The target is ribosomal RNA small subunit methyltransferase G from Bacteroidota.

Target sequence: MLVQLDTFIPSLTKEQLKQFSQLSSEFIAWNNQINMVSRKDTDHLLERHILHSLSLQFVVNFSSYKDVLDIGTGGGFPGIPLAIMFPETQFYLVDSIGKKIKVIQDLVKTLDLHNVIATHQRAESFSEKVDLVVSRAVARTAKLEAWSKGKFKVKPRFAFLKGGDLREEIDEARLHYSISPIYQYIHLPFFETKAIVHYNVRSS

Starting nanobody, numbered sequentially along the chain: QVQLVESGGGLVQAEGSLRLSCLVSGDIANAYILGWYRQAPGKQREFVARINSIGSTYYADSVRGRFTISKDNSKKTLYLQMGSLQPEDTAVYYCRLGSEGEYWGQGTQVTVSS

Predicted complex (target, then binder):
Amino acid sequence: MLVQLDTFIPSLTKEQLKQFSQLSSEFIAWNNQINMVSRKDTDHLLERHILHSLSLQFVVNFSSYKDVLDIGTGGGFPGIPLAIMFPETQFYLVDSIGKKIKVIQDLVKTLDLHNVIATHQRAESFSEKVDLVVSRAVARTAKLEAWSKGKFKVKPRFAFLKGGDLREEIDEARLHYSISPIYQYIHLPFFETKAIVHYNVRSS
Amino acid sequence: QVQLVESGGGLVQAEGSLRLSCLVSGDIANAYILGWYRQAPGKQREFVARINSIGSTYYADSVRGRFTISKDNSKKTLYLQMGSLQPEDTAVYYCRLGSEGEYWGQGTQVTVSS
């Protein structure tokens, strides 16, 4: 399934494709011991987690940012795939589930990534200043916004992976977000209900 | 085990300059944050500056433009070049490393006389 990644993201290097293949193998081995994602998703890991994470780059110019926070990173998504794609950007991955963070820390070491710091903490407790917050967590947009208060170097910037009907969720938030359907970039059935909710990002 | 040892503190006249060093030893993660914090008598410890493993810096507003953080990977040393020093910069300066865990040095005293 490595061929499918470079079909949608032709700028991937051979080295990055090897890193995503290694990520897939290591993640599946860990997921058999600790439920990072559903067992149904392990058969579609490249599409449902890796490609989904990388879809953020169709809206966000990540190479223009130095410090990015991934709130509720879970299995390391979107943070780990983005860190492989953008090695000159520092990613901070936080999650309240310690077992998941331990797996992420092992993956980071095994993949020899130098731009990922994963910590077991609540999002509110994160103390570093960043340029941009990303998330695929199930938390509502207003909650993610509230958790990020005071954590920006200059001004708020957000990019979230969301699905379903987002009108009410977005209206709850204080900031005015834009919605970019992922299907317009990735013409696969899985993405028909997926979107990027974003605010104040530098476009690709 | 990670150890942090600060040096370079001392007494300096107002408007003067001082360079702090922090020697980092031990087995550290691939990605990390190195930083300087300070604590004046009777005050809480406050952030001064940090630099991460890829070279991204961030400064407290009170020191921006006057202080410069840098690192030398070959010497495993973090630096803080402090310029235009004022009496309110008087504090114990601490080196910090953040990665999977958090480590602190013992601190070095900086005293700025009027």
């Amino acid at each position: 399934m490595l061929v499918q990644l470079d079909t949608f993201i032709p700028s991937l290097t051979k080295e990055q494709l090897k890193q995503f293949s290694q990520l897939s193998s290591e993640f599946i081995a860990w997921n058999n011991q600790i439920n990072m994602v559903s067992r149904k998703d392990t058969d579609h890991l490249l599409e449902r987690h890796i490609l989904h994470s990388l879809s953020l780059q169709f809206v966000v110019n990540f190479s223009s940012y130095k410090d990015v926070l991934d709130i509720g990173t879970g299995g390391g998504f979107p943070g780990i795939p983005l860190a492989i794609m953008f090695p000159e950007t520092q990613f901070y991955l936080v999650d309240s589930i310690g077992k998941k963070i331990k797996v992420i820390q092992d993956l980071v070491k095994t993949l020899d990534l130098h731009n990922v710091i994963a910590t077991h903490q609540r999002a509110e407790s994160f103390s570093e200043k960043v340029d941009l917050v990303v998330s695929r967590a199930v938390a509502r947009t207003a909650k993610l916004e509230a958790w990020s208060k005071g954590k920006f170097k200059v001004k708020p910037r957000f990019a979230f992976l969301k699905g379903g009907d987002l009108r009410e969720e977005i209206d709850e938030a204080r900031l005015h977000y834009s919605i970019s359907p992922i299907y317009q970039y990735i013409h696969l059935p899985f993405f028909e209900t997926k979107a990027i909710v974003h605010y104040n990002v530098r476009s690709s | 085990q990670v150890q942090l040892v600060e040096s370079g503190g001392g007494l300096v006249q107002a408007e003067g300059s001082l360079r702090l060093s922090c020697l980092v030893s031990g087995d550290i993660a691939n990605a990390y944050i190195l930083g300087w914090y300070r604590q004046a008598p009777g005050k809480q410890r406050e952030f001064v500056a940090r630099i991460n493993s890829i070279g991204s810096t961030y400064y407290a507003d009170s020191v921006r433009g006057r202080f410069t953080i840098s690192k030398d990977n070959s010497k495993k040393t973090l630096y803080l070049q402090m310029g235009s020093l004022q009496p309110e910069d008087t504090a114990v300066y601490y080196c910090r490393l953040g990665s999977e865990g958090e480590y602190w040095g013992q601190g070095t005293q900086v005293t700025v006389s009027s």

All structures and binding outcomes here were computed, and none was checked by experiment.

## Round 1: N30->R

N30->R was predicted to be strongly unfavorable relative to the parent sequence, the best design so far, which at this point was the starting nanobody. The binder's N30, in CDR1, had donated a hydrogen bond to target D112 and rested against H114 in the same loop. With arginine, the complex could not be modelled reliably. A positive charge might seem a good partner for aspartate, but this side chain was probably too long to replace a short amide. The mutation was discarded.

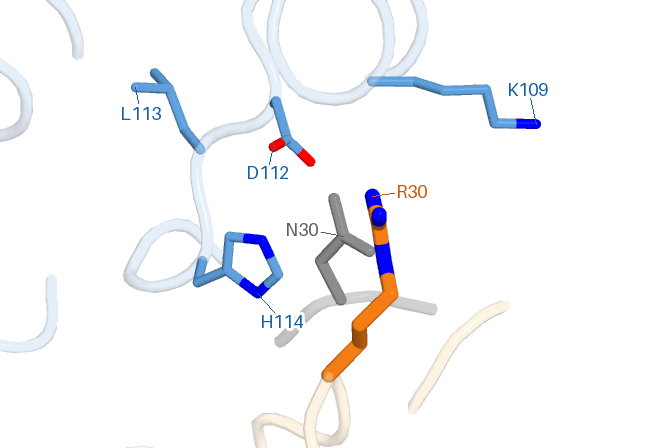
N30->R overlaid on the parent pose near target D112 and H114, with the old side chain gray, the new one orange and target residues blue. Here and below, any dashes link polar atoms that lie close in one sampled model; only those that persist from model to model count as bonds in the text.

## Round 2: S56->N

S56->N probably bound far more loosely than the parent sequence, according to the prediction. The hydroxyl of binder S56, in CDR2, had formed a hydrogen bond with D67 on a target strand. Asparagine can also donate hydrogen bonds, but it reaches farther and may not have fitted this arrangement. No dependable binding mode emerged, and serine stayed.

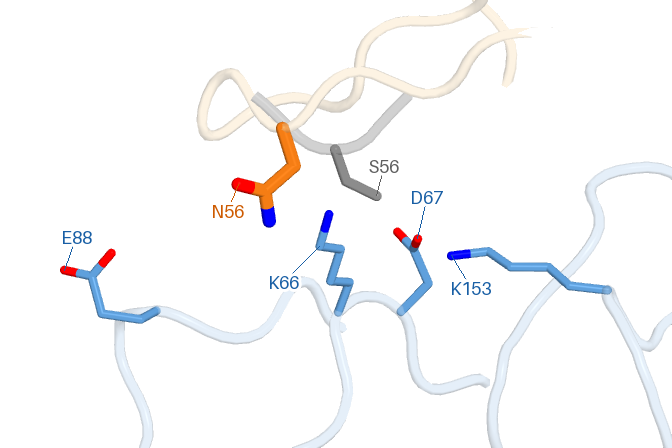
S56->N beside target K66, D67, E88 and K153.

## Round 3: R50->E/I54->Y

Next to the parent sequence, the R50->E/I54->Y variant was expected to bind much worse. In the binder's CDR2, R50 had made salt bridges to target D67 and E128 and a hydrogen bond to the K129 backbone, despite the nearby positive charge of K153. Binder I54 had lain against target T89 and Q90.

The variant's position on the target was uncertain. Glutamate would be expected to repel both acidic partners, and tyrosine might crowd its neighbors, but the two effects could not be separated. Neither mutation was kept.

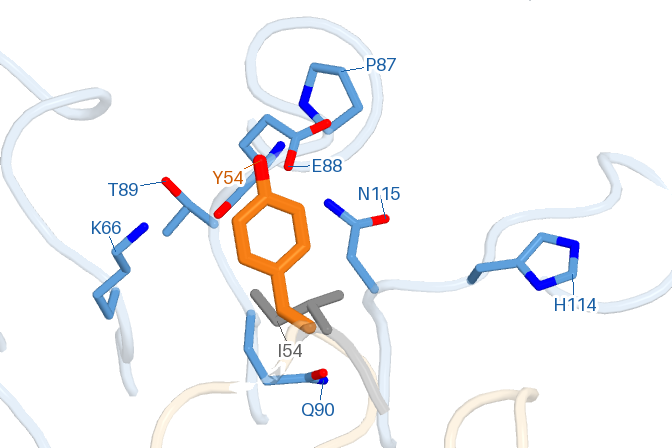
I54->Y overlaid on the parent pose near target E88, T89 and Q90.

## Round 4: N30->K/R50->Q

According to the structural model, N30->K/R50->Q greatly decreased binding. Binder K30 lost the contacts with target D112 and H114 and only grazed Q105. Binder Q50, being neutral, could form no salt bridges and merely brushed target D67, K129 and K153.

Elsewhere, binder I54 gained contact with target E88, but I33 left target I117, and N52 and S53 lost their hydrogen bonds to target Y92 and the H114 backbone. The disturbance thus spread beyond the mutated sites, and the pair was rejected.

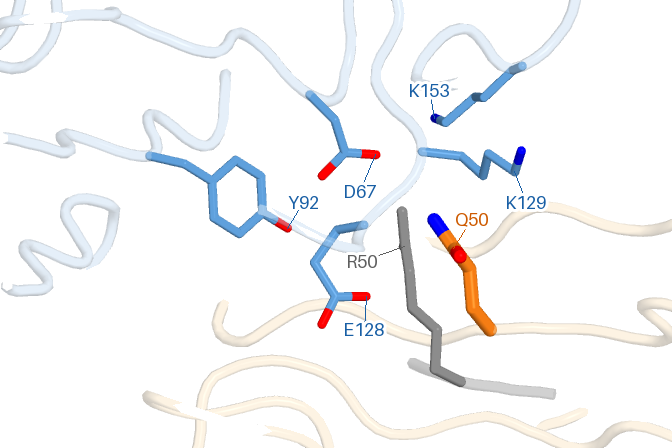
R50->Q among target D67, E128, K129 and K153.

## Round 5: N30->K/Y58->W

For N30->K/Y58->W, the predicted effect was highly unfavorable. Lysine again replaced the binder amide that had bonded to target D112. In CDR2, binder Y58 had leaned on target K129 and K153, whose long side chains suit an aromatic face. Tryptophan offered a larger face, but the variant could not be placed with confidence. Either mutation could have been responsible, and both were dropped.

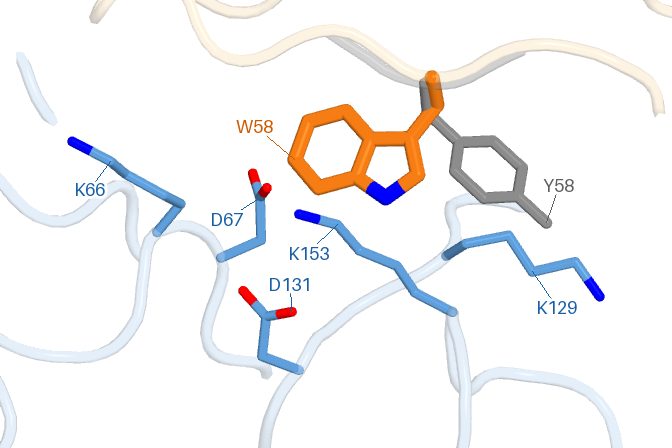
Y58->W overlaid on the parent pose beside target K129 and K153.

## Round 6: R50->V/S56->D

The model flagged R50->V/S56->D as probably much looser than the parent sequence. Both original binder residues had engaged target D67. Valine could not replace the arginine's salt bridges to D67 and E128, while aspartate put a negative charge where serine had donated a hydrogen bond. Lost attraction and added repulsion plausibly explained the lack of a convincing complex. The parent sequence stood.

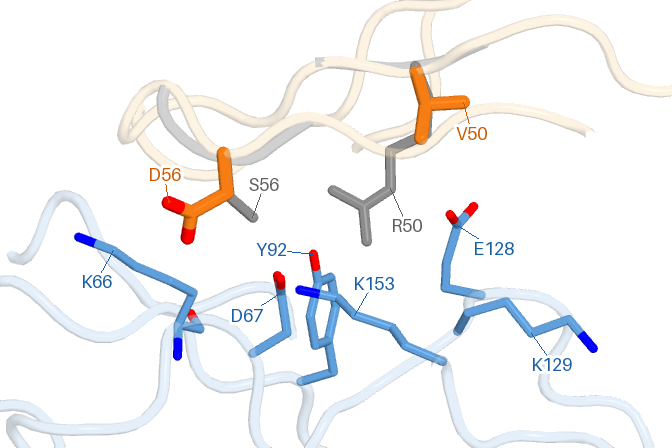
R50->V/S56->D overlaid on the parent pose near target K66, D67, E128 and K129.

## Round 7: N30->Q/Y32->M

The N30->Q/Y32->M variant was predicted to bind far worse than the parent sequence. Glutamine retained the amide of binder N30 but added a methylene, which may have spoiled its fit against target D112 and H114. Binder Y32 had only skimmed target I117, although its ring could have supported the shape of CDR1. With no trustworthy structure to distinguish these possibilities, the cause stayed open. The pair was set aside.

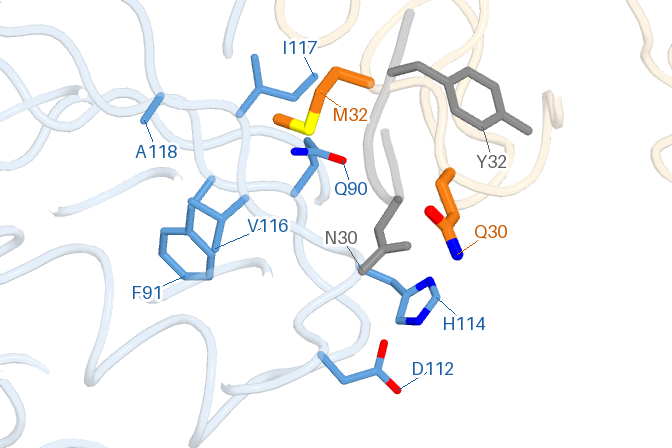
N30->Q/Y32->M overlaid on the parent pose near target D112, H114 and I117.

## Round 8: A31->G/G55->N

In the structural model, A31->G/G55->N increased binding. Binder A31, in CDR1, had pressed against the target from H114 through I117, whereas glycine made only light contact with L113, H114, V116 and I117. Position 55, in CDR2, had no lasting contact before or after.

Binder I54 gained contact with target E88, while N52 lost its hydrogen bonds to target D67 and Y92, and S56 lost its bond to D67. These changes did not explain the gain, though altered backbone flexibility may have let the loops settle differently. Both mutations entered the parent sequence, with neither individually credited.

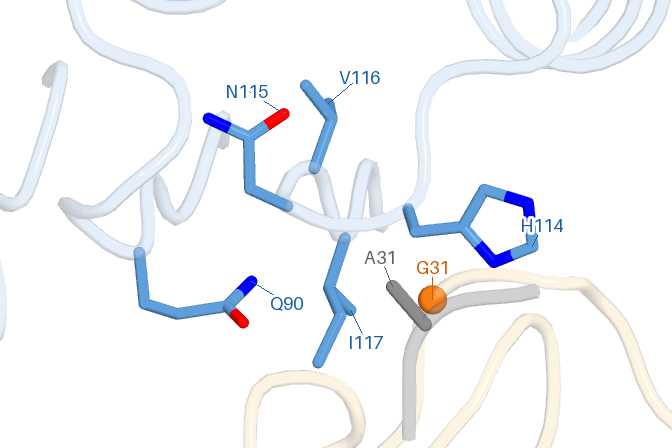
A31->G beside target H114, N115, V116 and I117.

## Round 9: S56->N

On the new parent sequence, S56->N was predicted to be favorable. Binder S56 now sat only loosely near target K66 and D67. Asparagine settled against K66 and formed a hydrogen bond with the backbone of target E88, although binder N52 lost its packing against target Q90.

The same mutation had fared very badly in round 2, when serine still bonded to D67. Here that bond was already gone, so the longer side chain apparently had little to disrupt and could reach another partner. N56 was carried forward.

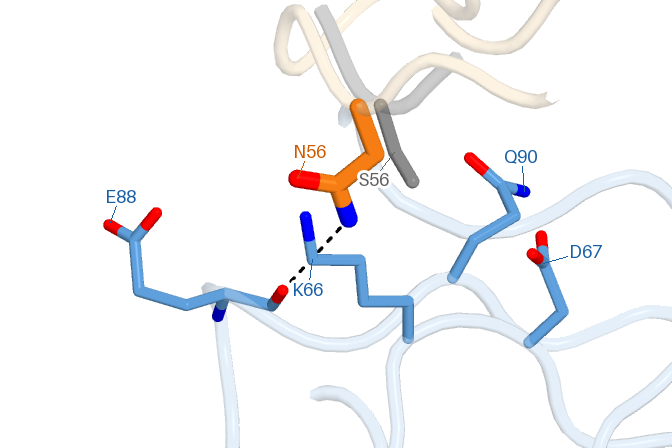
S56->N near target K66, D67 and E88.

## Round 10: Y32->W/Y58->W

Y32->W/Y58->W came out as probably far looser than the parent sequence in the prediction. Each binder tryptophan reproduced what tyrosine had done: W32 grazed target I117, and W58 lay against target K129 and K153. Meanwhile, binder I33 lost contact with target Y92, and N56 lost its bond to the E88 backbone. The added bulk seemed to displace neighbors without finding new partners. Both tyrosines were retained.

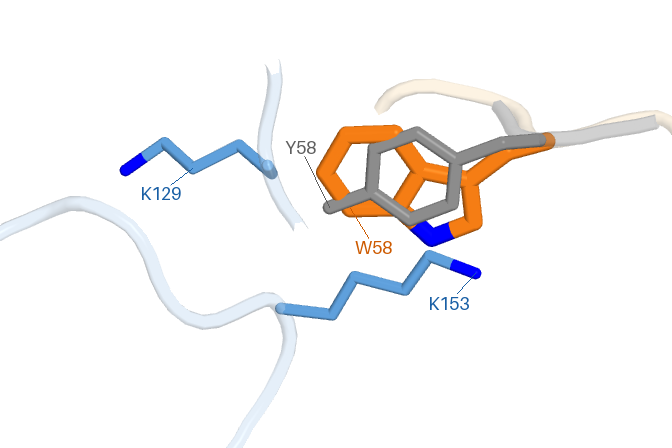
Y58->W beside target K129 and K153.

## Round 11: N30->G/N52->F

Compared with the parent sequence, the N30->G/N52->F variant was expected to bind much worse. Glycine removed the binder side chain that met target D112 and H114. Binder N52, in CDR2, by now formed a hydrogen bond with target Q90, which a phenylalanine side chain cannot do. Losing these polar links may have been why no reliable complex was found. Both asparagines stayed.

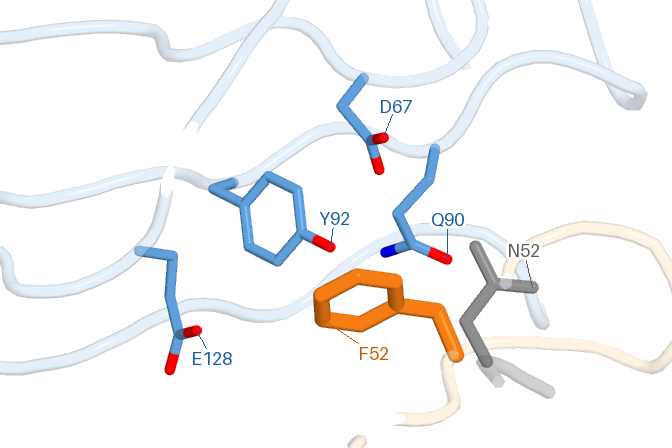
N52->F among target D67, Q90, Y92 and E128.

## Round 12: I33->V/G98->L

The structural model indicated that I33->V/G98->L increased binding. Binder I33, in CDR1, had contacted target Y92, I117 and E128, and the smaller valine kept Y92 and I117. In CDR3, binder G98 had scarcely reached I117, whereas leucine nestled against Y92, I117 and E128.

Target Y92 and I117 offered a nonpolar strand surface, which leucine probably covered more fully, perhaps using room freed by valine. Neither mutation was tested alone, and both joined the parent sequence.

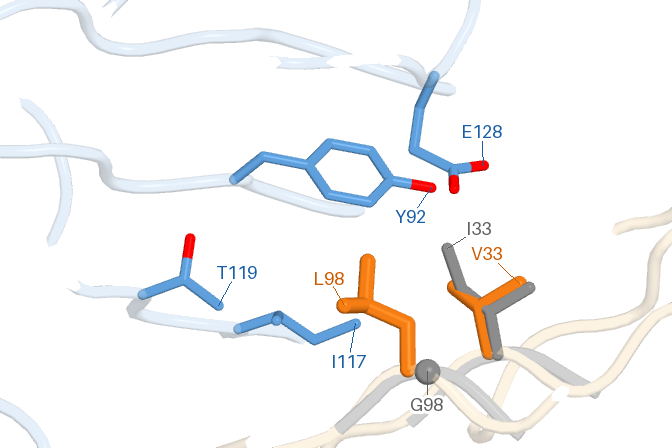
I33->V/G98->L against target Y92, I117 and E128.

## Round 13: N56->R

The computed effect of N56->R was unfavorable. Arginine at this binder position kept the hydrogen bond to the target E88 backbone, so the contacts alone did not explain the decline. A long, flexible side chain may have cost more to hold in place, or its charge may have sat poorly near target K66. Asparagine was kept.

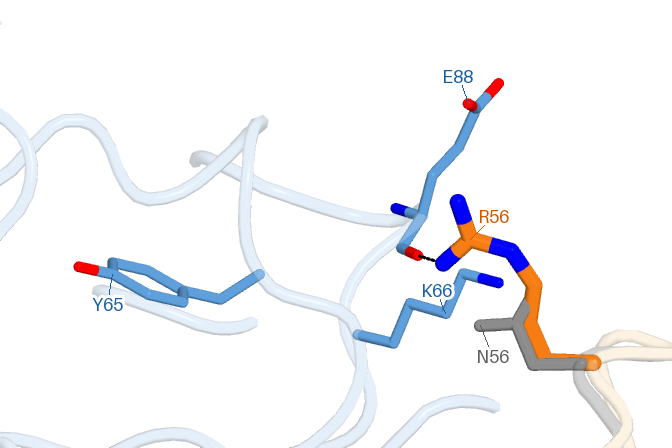
N56->R near target Y65, K66 and E88.

## Round 14: S53->G

S53->G was flagged as probably indistinguishable from the parent sequence in predicted binding. Binder S53, in CDR2, had formed a hydrogen bond with the target H114 backbone, while glycine made no persistent contact. The bond apparently contributed little, as can happen when water serves a polar group about as well. With no gain, the mutation was not adopted.

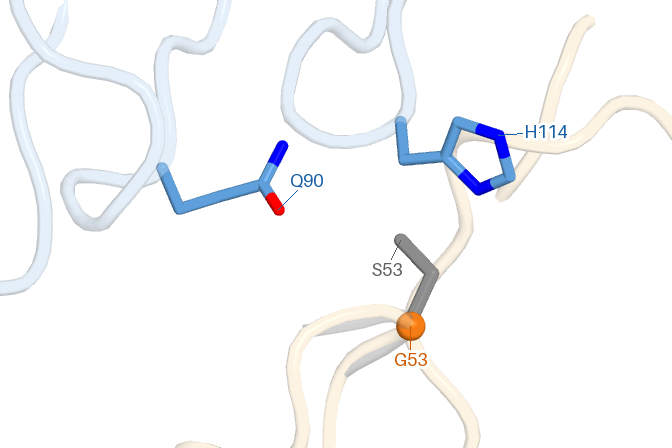
S53->G near target Q90 and H114.

## Round 15: G31->D

Set beside the parent sequence, the G31->D variant was predicted to bind far worse. Where binder G31 had made only glancing contact, aspartate pressed against target H114 through I117 and formed hydrogen bonds with the backbones of N115 and V116. However, binder I54 lost contact with target T89 and N115.

Partly burying a carboxylate and dislodging I54 may have cost more than the new bonds returned. Additional contacts at one position did not make a better interface, and glycine remained.

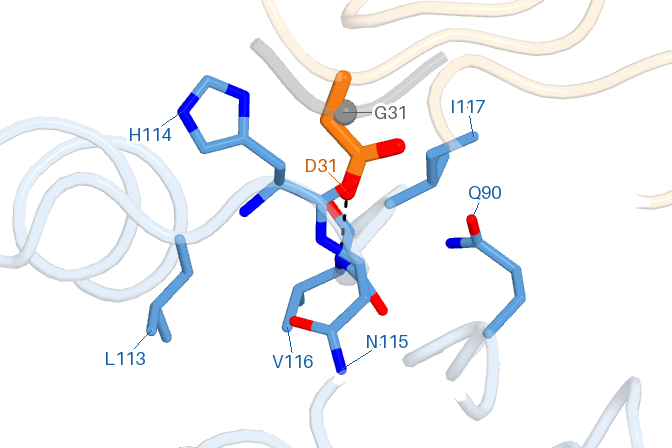
G31->D beside target H114, N115, V116 and I117.

## Round 16: R50->Y/E100->R

According to the structural model, R50->Y/E100->R sharply decreased binding. Tyrosine could not reproduce the salt bridges from binder R50 to target D67 and E128. In CDR3, binder E100 had touched Q105 on a target helix, and arginine reversed its charge. The variant had no well-defined placement. Loss of R50 was the likelier cause, though this was not isolated, and the pair was discarded.

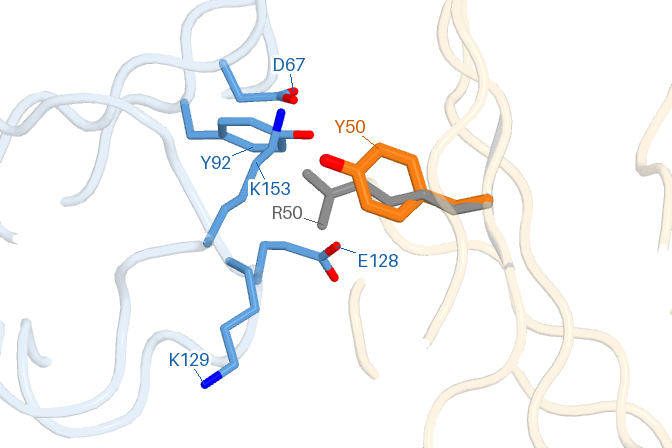
R50->Y overlaid on the parent pose among target D67, E128, K129 and K153.

## The resulting design and its interface

The best design was the one from round 12, carrying A31->G/I33->V/G55->N/S56->N/G98->L. It had a confidently modelled interface and was predicted to bind far better than the starting nanobody.

Its sequence was: QVQLVESGGGLVQAEGSLRLSCLVSGDIANGYVLGWYRQAPGKQREFVARINSINNTYYADSVRGRFTISKDNSKKTLYLQMGSLQPEDTAVYYCRLLSEGEYWGQGTQVTVSS

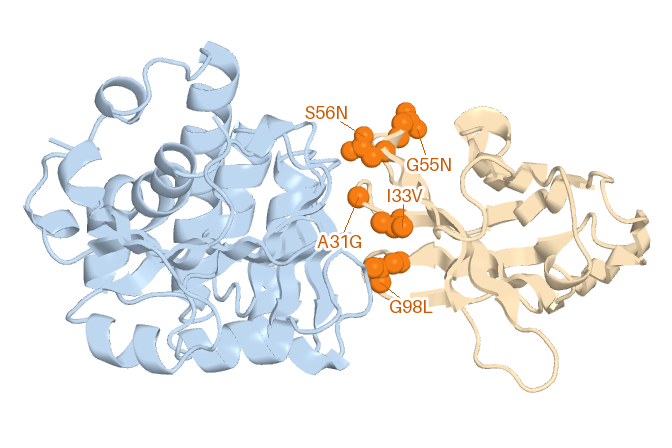
The whole final complex, with the target pale blue, the binder pale orange and side chains that differ from the start shown as orange spheres.

The predictions favored a short amide at binder position 30, facing target D112 and H114, and arginine at position 50, bridging target D67 and E128. Every variant that replaced either fared much worse, although R50 was never changed alone. Binder R96 also paired with target E128, but its importance went untested.

On the nonpolar surface of target Y92 and I117, the predictions favored aliphatic side chains, with binder V33 and L98 together. Binder I54 lay against target E88, T89, H114 and N115, and Y58 supplied an aromatic face for target K129 and K153. Small polar side chains suited the nearby sites, with binder N52 bonding to target Q90 and N56 to the E88 backbone. N56 helped only once positions 31 and 55 had changed, and the hydrogen bond from binder S53 appeared dispensable.

The predictions argued against arginine at binder positions 30 and 56, aspartate in place of G31, and paired tryptophans at 32 and 58. Overall, they favored a binder that kept its positive charge facing target D67 and E128, stayed compact along target D112 through I117, and covered Y92 and I117 with nonpolar side chains.